# Shaping a minibinder against bacterial dephospho-CoA kinase

This site on bacterial dephospho-CoA kinase posed a problem of mixed chemistry. Greasy and aromatic side chains lay among charged ones, so a binder had to cover nonpolar surface without stranding polar groups. Every structure and binding outcome described here was computed, not measured.

Target sequence: MRVIQVAPYNPQWPAEYEREKQLILASIPIQELLVHHIGSTSVQGLAAKPIIDLLIEVRDVEELDHCTAAFESLGYDCKGEFGIPDRRYFQKGESDRTHQIHAFEKGSIGARRHLAFRDYLIAHNAIANEYAELKYQAARACENTIEVYCEFKNKFIVFHEKRALAWVEDNI

Starting binder, 67 residues: QSAYERRLRRFRRFRREYLAANPDYADMDEEDFEQNALADLRNGNSSGFSSEDVLFLLLLFSLSFTF

Predicted complex (target, then binder):
Amino acid sequence: MRVIQVAPYNPQWPAEYEREKQLILASIPIQELLVHHIGSTSVQGLAAKPIIDLLIEVRDVEELDHCTAAFESLGYDCKGEFGIPDRRYFQKGESDRTHQIHAFEKGSIGARRHLAFRDYLIAHNAIANEYAELKYQAARACENTIEVYCEFKNKFIVFHEKRALAWVEDNI
Amino acid sequence: QSAYERRLRRFRRFRREYLAANPDYADMDEEDFEQNALADLRNGNSSGFSSEDVLFLLLLFSLSFTF
């Protein structure tokens, strides 16, 4: 079992995201791609695995199935849905993972869930700090047991995702 | 509450059996392993999981892996 690693927030993560976004926009031949920074690396101050998560919104995710060569030219392994319905998932780096792309239909619940959770943590610094401490505690307490680590995170996710979606609806 | 714990407990059992059946996955990145396990659960004919249970797990872990 691999060592579970949670790194302190790295202020270079937004720049890493922006560089990758520009490569995607330049290389993927879809005109209406929206590219977002998501995941813990998109929330200033939030501890995370040092892996940049990007979300792509596209008119129809099946269009991306014709872009395999373009994604591969950027170093991505194209994983299809990889378990999540109506997602296209791409990962860059094998054991030294650097980037992960989650693509959804524009405006879909899959896209909205990720963007809402990001925006919620950005807007609620105390909750983001609680999550950072929770992840450090989980990493120390789990003794490299992924099930225990995930259980710490999963309860937080269940509690706050519902609130994040409601909060976004109230503020839009 | 008990539905949440039941779903997670069943997934933990499935996950252990999945690793036992695929010992080469022991060196896999932990989130990749869980995504592989979830993909197999979604595509498999498992009588221990309802469609609602599978969807709950997939949605939960999708967000958990990115944050």

Each step modified the template, the best design so far. Replaced residues always belonged to the binder, and the partners they touched belonged to the target.

## Step 1

Lysine went in place of Arg15, which formed a salt bridge with the target's Glu147, and serine in place of Leu59, which lay against Arg113. The variant underperformed badly in silico, with no reliable pose. Serine may have been too small and polar to cover the hydrocarbon stem of Arg113.

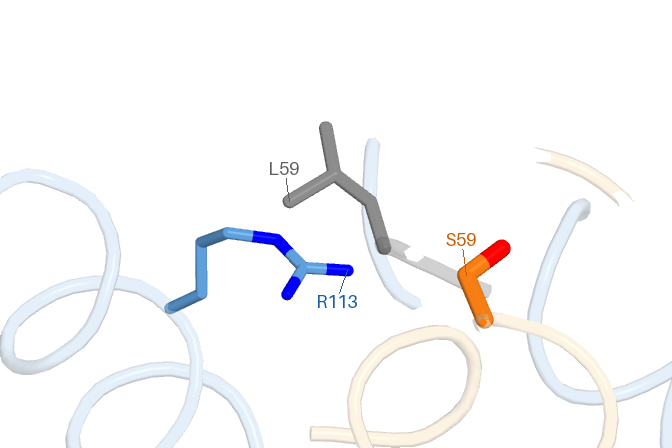
Serine in place of Leu59 near Arg113, overlaid on the template's pose, with the old side chain gray, the new one orange and target residues blue. In every panel, a dashed line is a polar contact in that particular model; the text counts only contacts that most of the models share.

## Step 2

This step put leucine in place of Ala3, aspartate in place of Glu30, glutamate in place of Gln35 and valine in place of Leu60. Ala3 had no steady partner, Glu30 touched Ile146, Gln35 met Phe82 and hydrogen-bonded to Arg87, and Leu60 touched Asn154 and Ile157.

Predicted binding was far weaker. Glu35 lacked the Arg87 bond and Val60 traded Ile157 for Val158, either of which might have hurt.

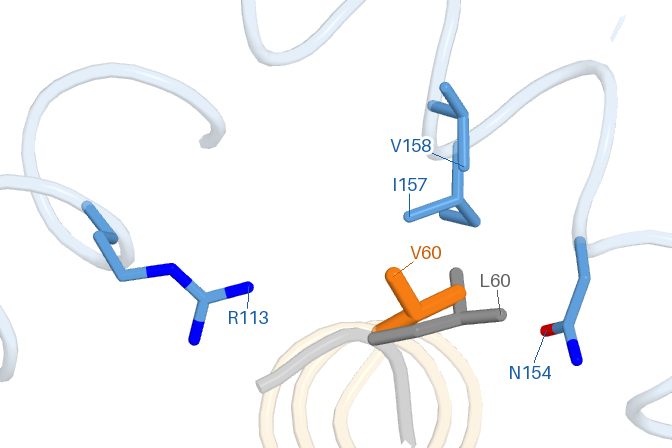
Valine in place of Leu60, with the target's Asn154, Ile157 and Val158.

## Step 3

The replacements were arginine in place of Glu30, aspartate in place of Glu31, valine in place of Ser62 and proline in place of Phe65. Glu30 touched Ile146, while Ser62 touched Ile84 and hydrogen-bonded to His114. Glu31 and Phe65 only grazed Lys49 and Asp53, respectively.

The design underperformed severely in silico and found no dependable placement. Proline, lacking a backbone NH, may have distorted the binder's last helix.

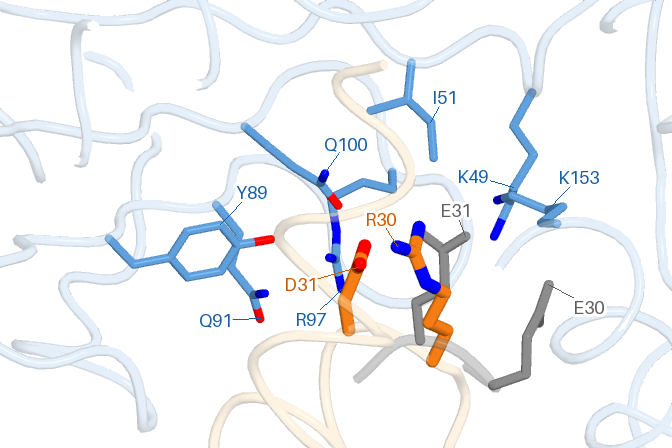
Arginine in place of Glu30 and aspartate in place of Glu31, overlaid on the template's pose near the target's Lys49 and Arg97.

## Step 4

Lysine went in place of Arg15, tyrosine in place of Gln35, valine in place of Leu58 and valine in place of Thr66. Arg15 had paired with Glu147, Gln35 with Phe82 and Arg87, and Leu58 with the Gly83–Pro85 loop. Thr66 had nestled among Ile38, Asp53, His102 and His114.

This variant outperformed the template in silico, and all four replacements were carried forward. Tyr35 kept Phe82 and the Arg87 hydrogen bond while adding Ile84 and Tyr89. Val66 kept threonine's neighbors, Val58 gave up Gly83, and Lys15 lost Glu147. Broader aromatic packing and a less polar position 66 were plausible gains, though neither was tested alone. Lysine's presence here also cast suspicion on Ser59 in step 1.

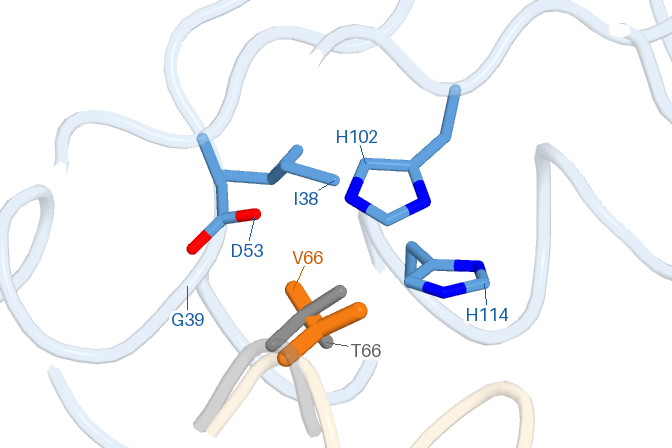
Valine in place of Thr66, with the target's Ile38, Asp53, His102 and His114.

## Step 5

Glutamate went in place of Asp29, serine in place of Ala39, tyrosine in place of Leu59 and leucine in place of Phe67. Asp29 and Ala39 merely brushed Arg97 and Gly83, and Leu59 covered Arg113. Phe67 filled a pocket of Gly39, His114, Phe117, Arg118 and Leu121.

Much weaker binding was predicted, without a trustworthy pose. Leucine perhaps underfilled that pocket, or tyrosine crowded Arg113.

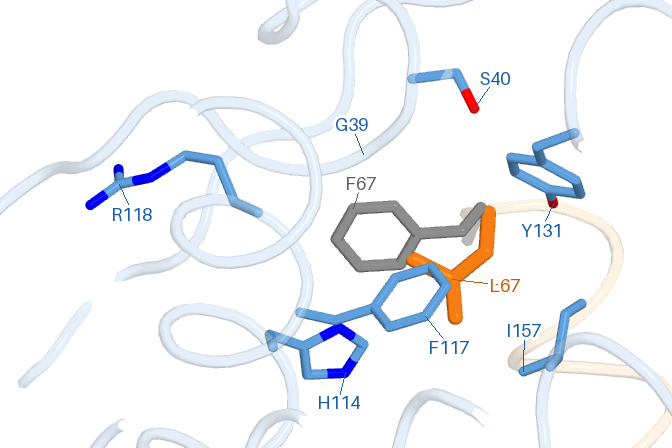
Leucine in place of Phe67, with the target's His114, Phe117 and Arg118.

## Step 6

Phenylalanine went in place of Leu8, which scarcely reached Asn154, and serine in place of Leu59, the partner of Arg113. In silico, the pair underperformed by a wide margin and gave no convincing complex. Ser59 had now accompanied this result twice, suggesting that leucine's nonpolar bulk mattered.

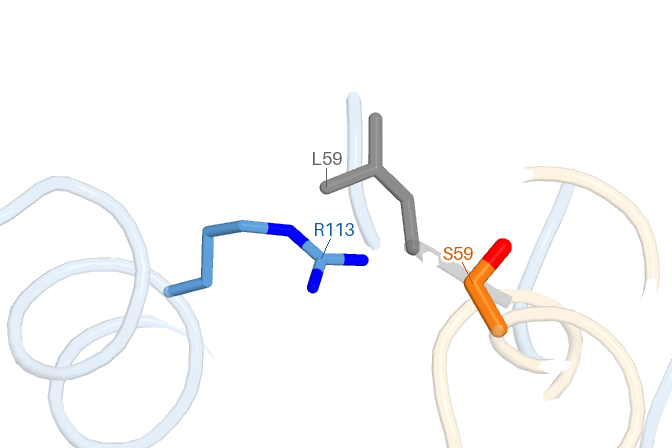
Serine in place of Leu59, overlaid on the template's pose beside the target's Arg113.

## Step 7

This step put phenylalanine in place of Tyr4, alanine in place of Glu31, tyrosine in place of Phe61 and phenylalanine in place of Leu63. Tyr4 hydrogen-bonded to the Lys155 backbone, Glu31 formed a salt bridge with Lys49, and Phe61 grazed Asn154. Leu63 sat among Arg113, His114, Ile157 and Glu161.

Predicted binding weakened sharply. Phe4 kept its packing but lost the hydrogen bond, and Ala31 lost Lys49. Phe63 added Phe117, yet the binder's Asp32 and Ser64 lost hydrogen bonds. The extra packing apparently could not repay these polar losses.

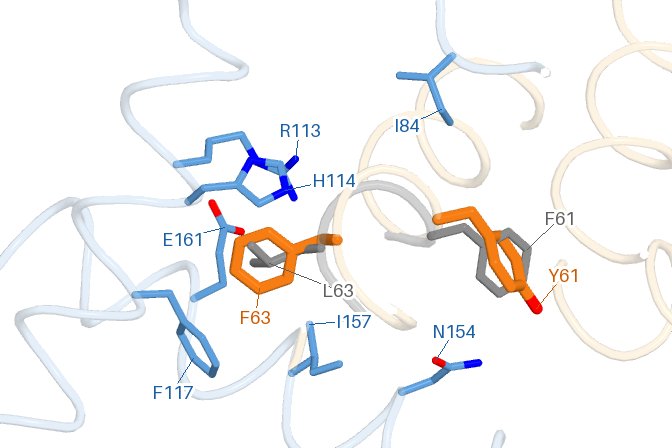
Phenylalanine in place of Leu63 and tyrosine in place of Phe61, with the target's Phe117, Asn154 and Ile157.

## Step 8

The variant carried phenylalanine in place of Leu8, glutamate in place of Arg13, methionine in place of Tyr35 and glutamate in place of Leu55. Leu8 grazed Asn154, Arg13 and Leu55 had no steady partners, and Tyr35 spanned Phe82, Ile84, Arg87 and Tyr89.

It underperformed in silico. Phe8 reached Glu151 and Asn154, and Met35 retained Phe82 and Ile84 but lost Arg87 and Tyr89. Methionine probably supplied the grease without tyrosine's ring and hydrogen bonding.

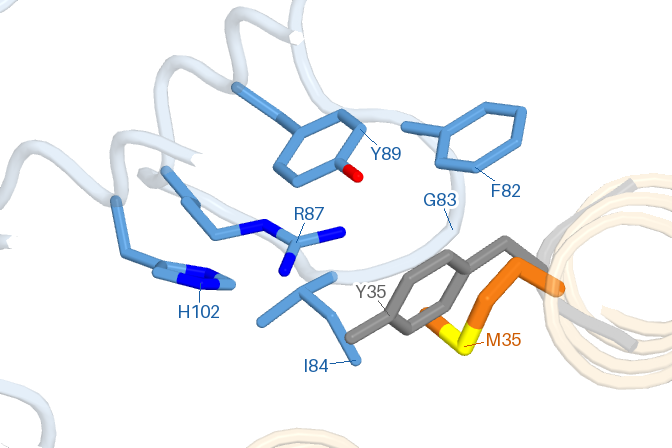
Methionine in place of Tyr35, with the target's Phe82, Ile84, Arg87 and Tyr89.

## Step 9

Leucine went in place of Tyr4, asparagine in place of Asp29, lysine in place of Glu30 and glycine in place of Tyr35. The tyrosines hydrogen-bonded to Lys155 and Arg87, respectively. Asp29 skimmed Arg97, and Glu30 touched Arg2 and Ile146.

Predicted binding was far weaker, and the pose uncertain. Removing both rings likely stripped two separate patches, and glycine may have loosened its helix.

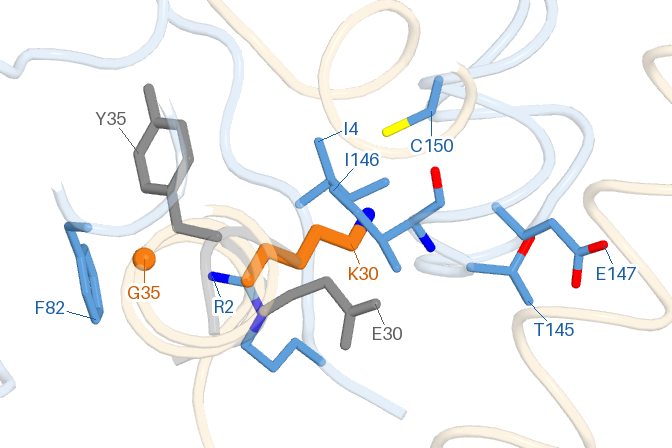
Glycine in place of Tyr35 and lysine in place of Glu30, overlaid on the template's pose near the target's Arg2, Phe82 and Ile146.

## Step 10

Here lysine stood in place of Leu8, isoleucine in place of Leu60, glutamate in place of Phe61 and isoleucine in place of Leu63. Leu8 and Phe61 had hardly touched Asn154, whereas Leu60 and Leu63 both rested on Ile157.

The variant greatly underperformed in silico, with no settled binding mode. Isoleucine branches next to the backbone and may have fitted poorly, though the new charges could also have contributed.

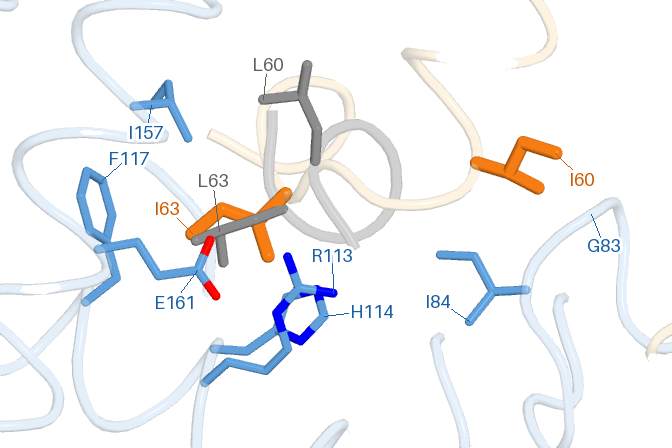
Isoleucine in place of both Leu63 and Leu60, with the target's His114, Phe117 and Ile157.

## Step 11

Isoleucine went in place of Glu30, which touched Arg2 and Ile146, and histidine in place of Glu31, the salt-bridge partner of Lys49. Weaker binding was predicted. Ile30 kept only Ile146, His31 offered Lys49 just a hydrogen bond, and the binder's Asp32 lost its bond to Gln91. Giving up the charge pair was a plausible cost.

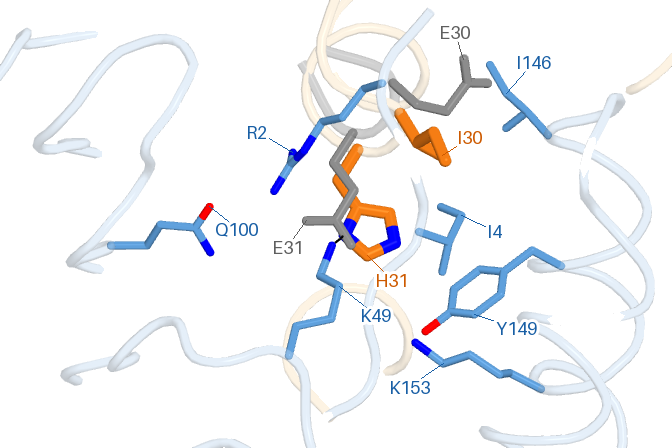
Isoleucine in place of Glu30 and histidine in place of Glu31, with the target's Arg2, Lys49 and Ile146.

## Step 12

The replacements were aspartate in place of Glu31, alanine in place of Tyr35, tyrosine in place of Phe56 and histidine in place of Val58. Glu31 paired with Lys49, Tyr35 covered the Phe82 patch, Phe56 touched Val158, and Val58 met Ile84 and Pro85.

Predicted binding fell steeply, and no credible pose emerged. Alanine and histidine may both have compromised the nonpolar cover around Ile84.

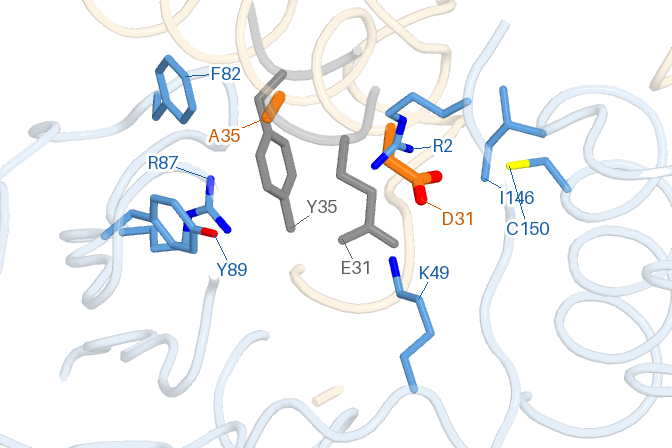
Alanine in place of Tyr35 and aspartate in place of Glu31, overlaid on the template's pose near the target's Lys49, Phe82 and Arg87.

## Step 13

Threonine went in place of Arg12, which touched Glu147 and formed a salt bridge with Glu151, and isoleucine in place of Leu60, which lay on Asn154 and Ile157. The design underperformed heavily in silico. Thr12 lost the bridge, while Ile60 kept its partners and added Val158. Lost charge pairing offered one explanation, but every design with branching next to the backbone at position 60 had also fared poorly.

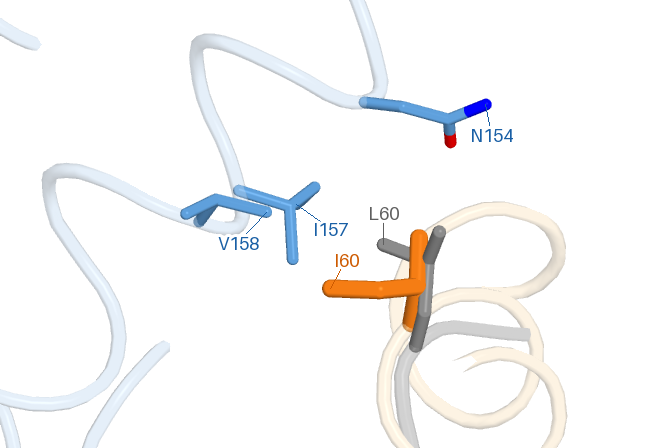
Isoleucine in place of Leu60, with the target's Asn154, Ile157 and Val158.

## Step 14

Threonine returned in place of Val66, beside Ile38 and His102, and isoleucine went in place of Phe67, in the Phe117 pocket. Predicted binding was much weaker, with no assured pose. Because the starting design had accommodated threonine, losing the aromatic ring seemed the likelier cause.

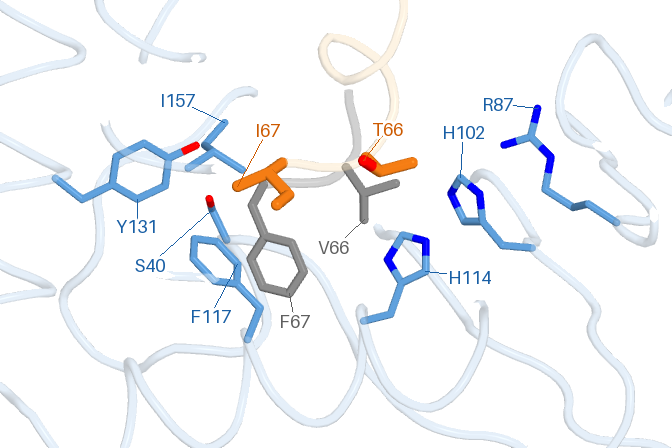
Isoleucine in place of Phe67 and threonine in place of Val66, with the target's His102, His114 and Phe117.

## Step 15

This step put glutamate in place of Asp29, phenylalanine in place of Leu60, serine in place of Leu63 and glycine in place of Val66. Asp29 brushed Arg97, both leucines touched Ile157, and Val66 sat by Ile38 and the target's histidines.

The variant underperformed drastically in silico and could not be placed reliably. Serine and glycine probably left hollows along the binder's last helix.

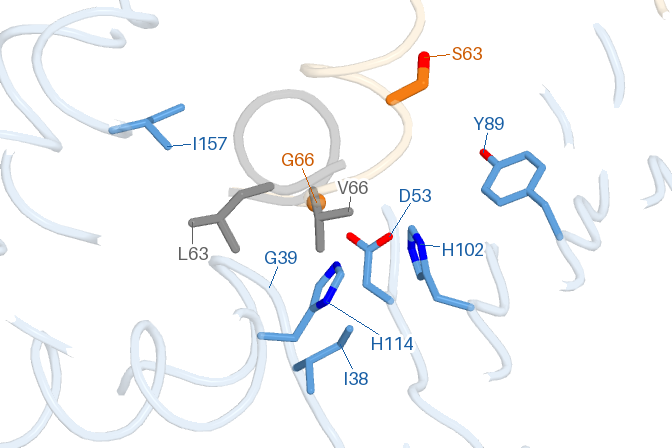
Glycine in place of Val66 and serine in place of Leu63, with the target's Ile38, His114 and Ile157.

## Step 16

Aspartate went in place of Glu30, valine in place of both Asn36 and Ala37, and isoleucine in place of Val54. Glu30 touched Arg2 and Ile146, Asn36 touched Phe82, and the others had no steady partners.

Predicted binding was essentially unchanged, and the template stayed. Val36 still met Phe82, while Asp30 lost its contacts, suggesting that glutamate's packing had contributed little.

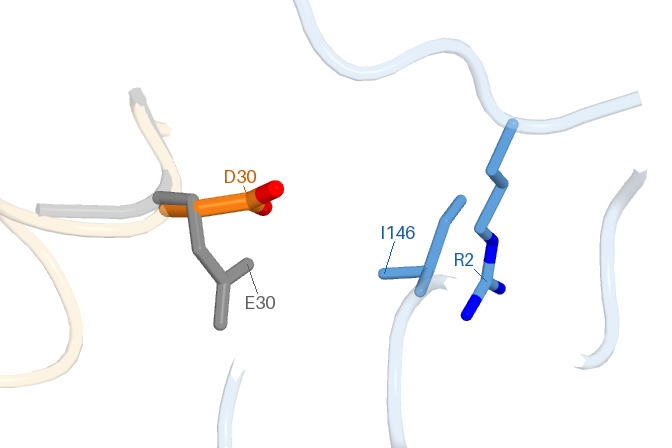
Aspartate in place of Glu30, with the target's Arg2 and Ile146.

## Step 17

Arginine went in place of Glu30, the neighbor of Arg2 and Ile146, and leucine in place of Phe65, which had no steady partner. The pair outperformed the template in silico, and both were retained.

Arg30 lay against the target's Met1 and Val3 and made a backbone hydrogen bond with Arg2. The binder's Ala26 and Met28 added backbone bonds to this terminus, and Leu19 touched Met1, although Val66 lost its backbone bond to Ser40. Leu65 made no steady contact. Engaging the terminus plausibly helped, but neither replacement was isolated, and Arg30 had also appeared with different companions in step 3.

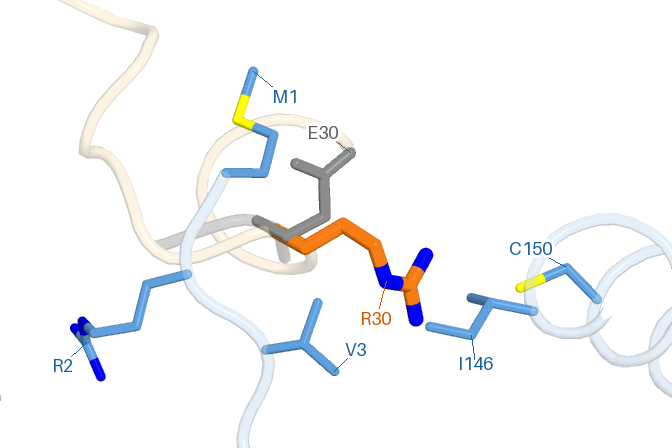
Arginine in place of Glu30, with the target's Met1, Arg2 and Val3.

## Step 18

Phenylalanine went in place of Leu8, which grazed Asn154, and glycine in place of Ser62, which touched Ile84 and bonded to His114 through its backbone. Predicted binding was weaker. Phe8 rested on Asn154, but Gly62 lost His114 and nearly left Ile84. New salt bridges appeared, yet the binder's Leu19, Ala26 and Met28 released the target's terminus. Glycine may have loosened the helix, though the contacts did not explain that distant shift.

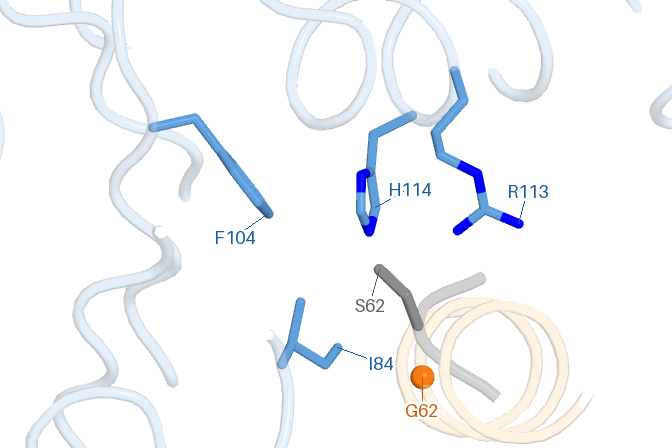
Glycine in place of Ser62, with the target's Ile84 and His114.

## The resulting design

The step 17 design was best overall, with a confidently modelled interface and far stronger predicted binding than the start. It carried Lys15, Arg30, Tyr35, Val58, Leu65 and Val66.

Final binder: QSAYERRLRRFRRFKREYLAANPDYADMDREDFEYNALADLRNGNSSGFSSEDVLFLVLLFSLSLVF

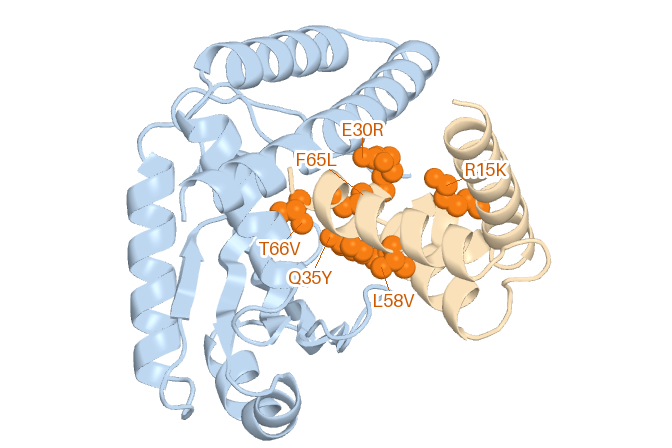
The final complex, with the target pale blue, the binder pale orange and side chains differing from the start as orange spheres.

## What this target wanted

Although replacements always came in groups, the predictions favored a closely fitted nonpolar stretch at the binder's end: leucine at 59 against the target's Arg113, leucines at 60 and 63 against Ile157, valine at 66 beside Ile38, and an aromatic ring at 67 in the Phe117 pocket.

They also favored side chains that combined packing with hydrogen bonding, namely the binder's Tyr35 at the target's Phe82 and Arg87, and Tyr4 at Lys155. Around these, the best design paired its Glu31, Asp32 and Arg42 with the target's Lys49, Arg97 and Glu81, while the backbone around Arg30 held the target's amino terminus.

The predictions disfavored shrinking the nonpolar anchors, exchanging the leucines at 60 and 63 for isoleucine, putting glycine or proline into the interface helices, and surrendering polar partners for extra packing.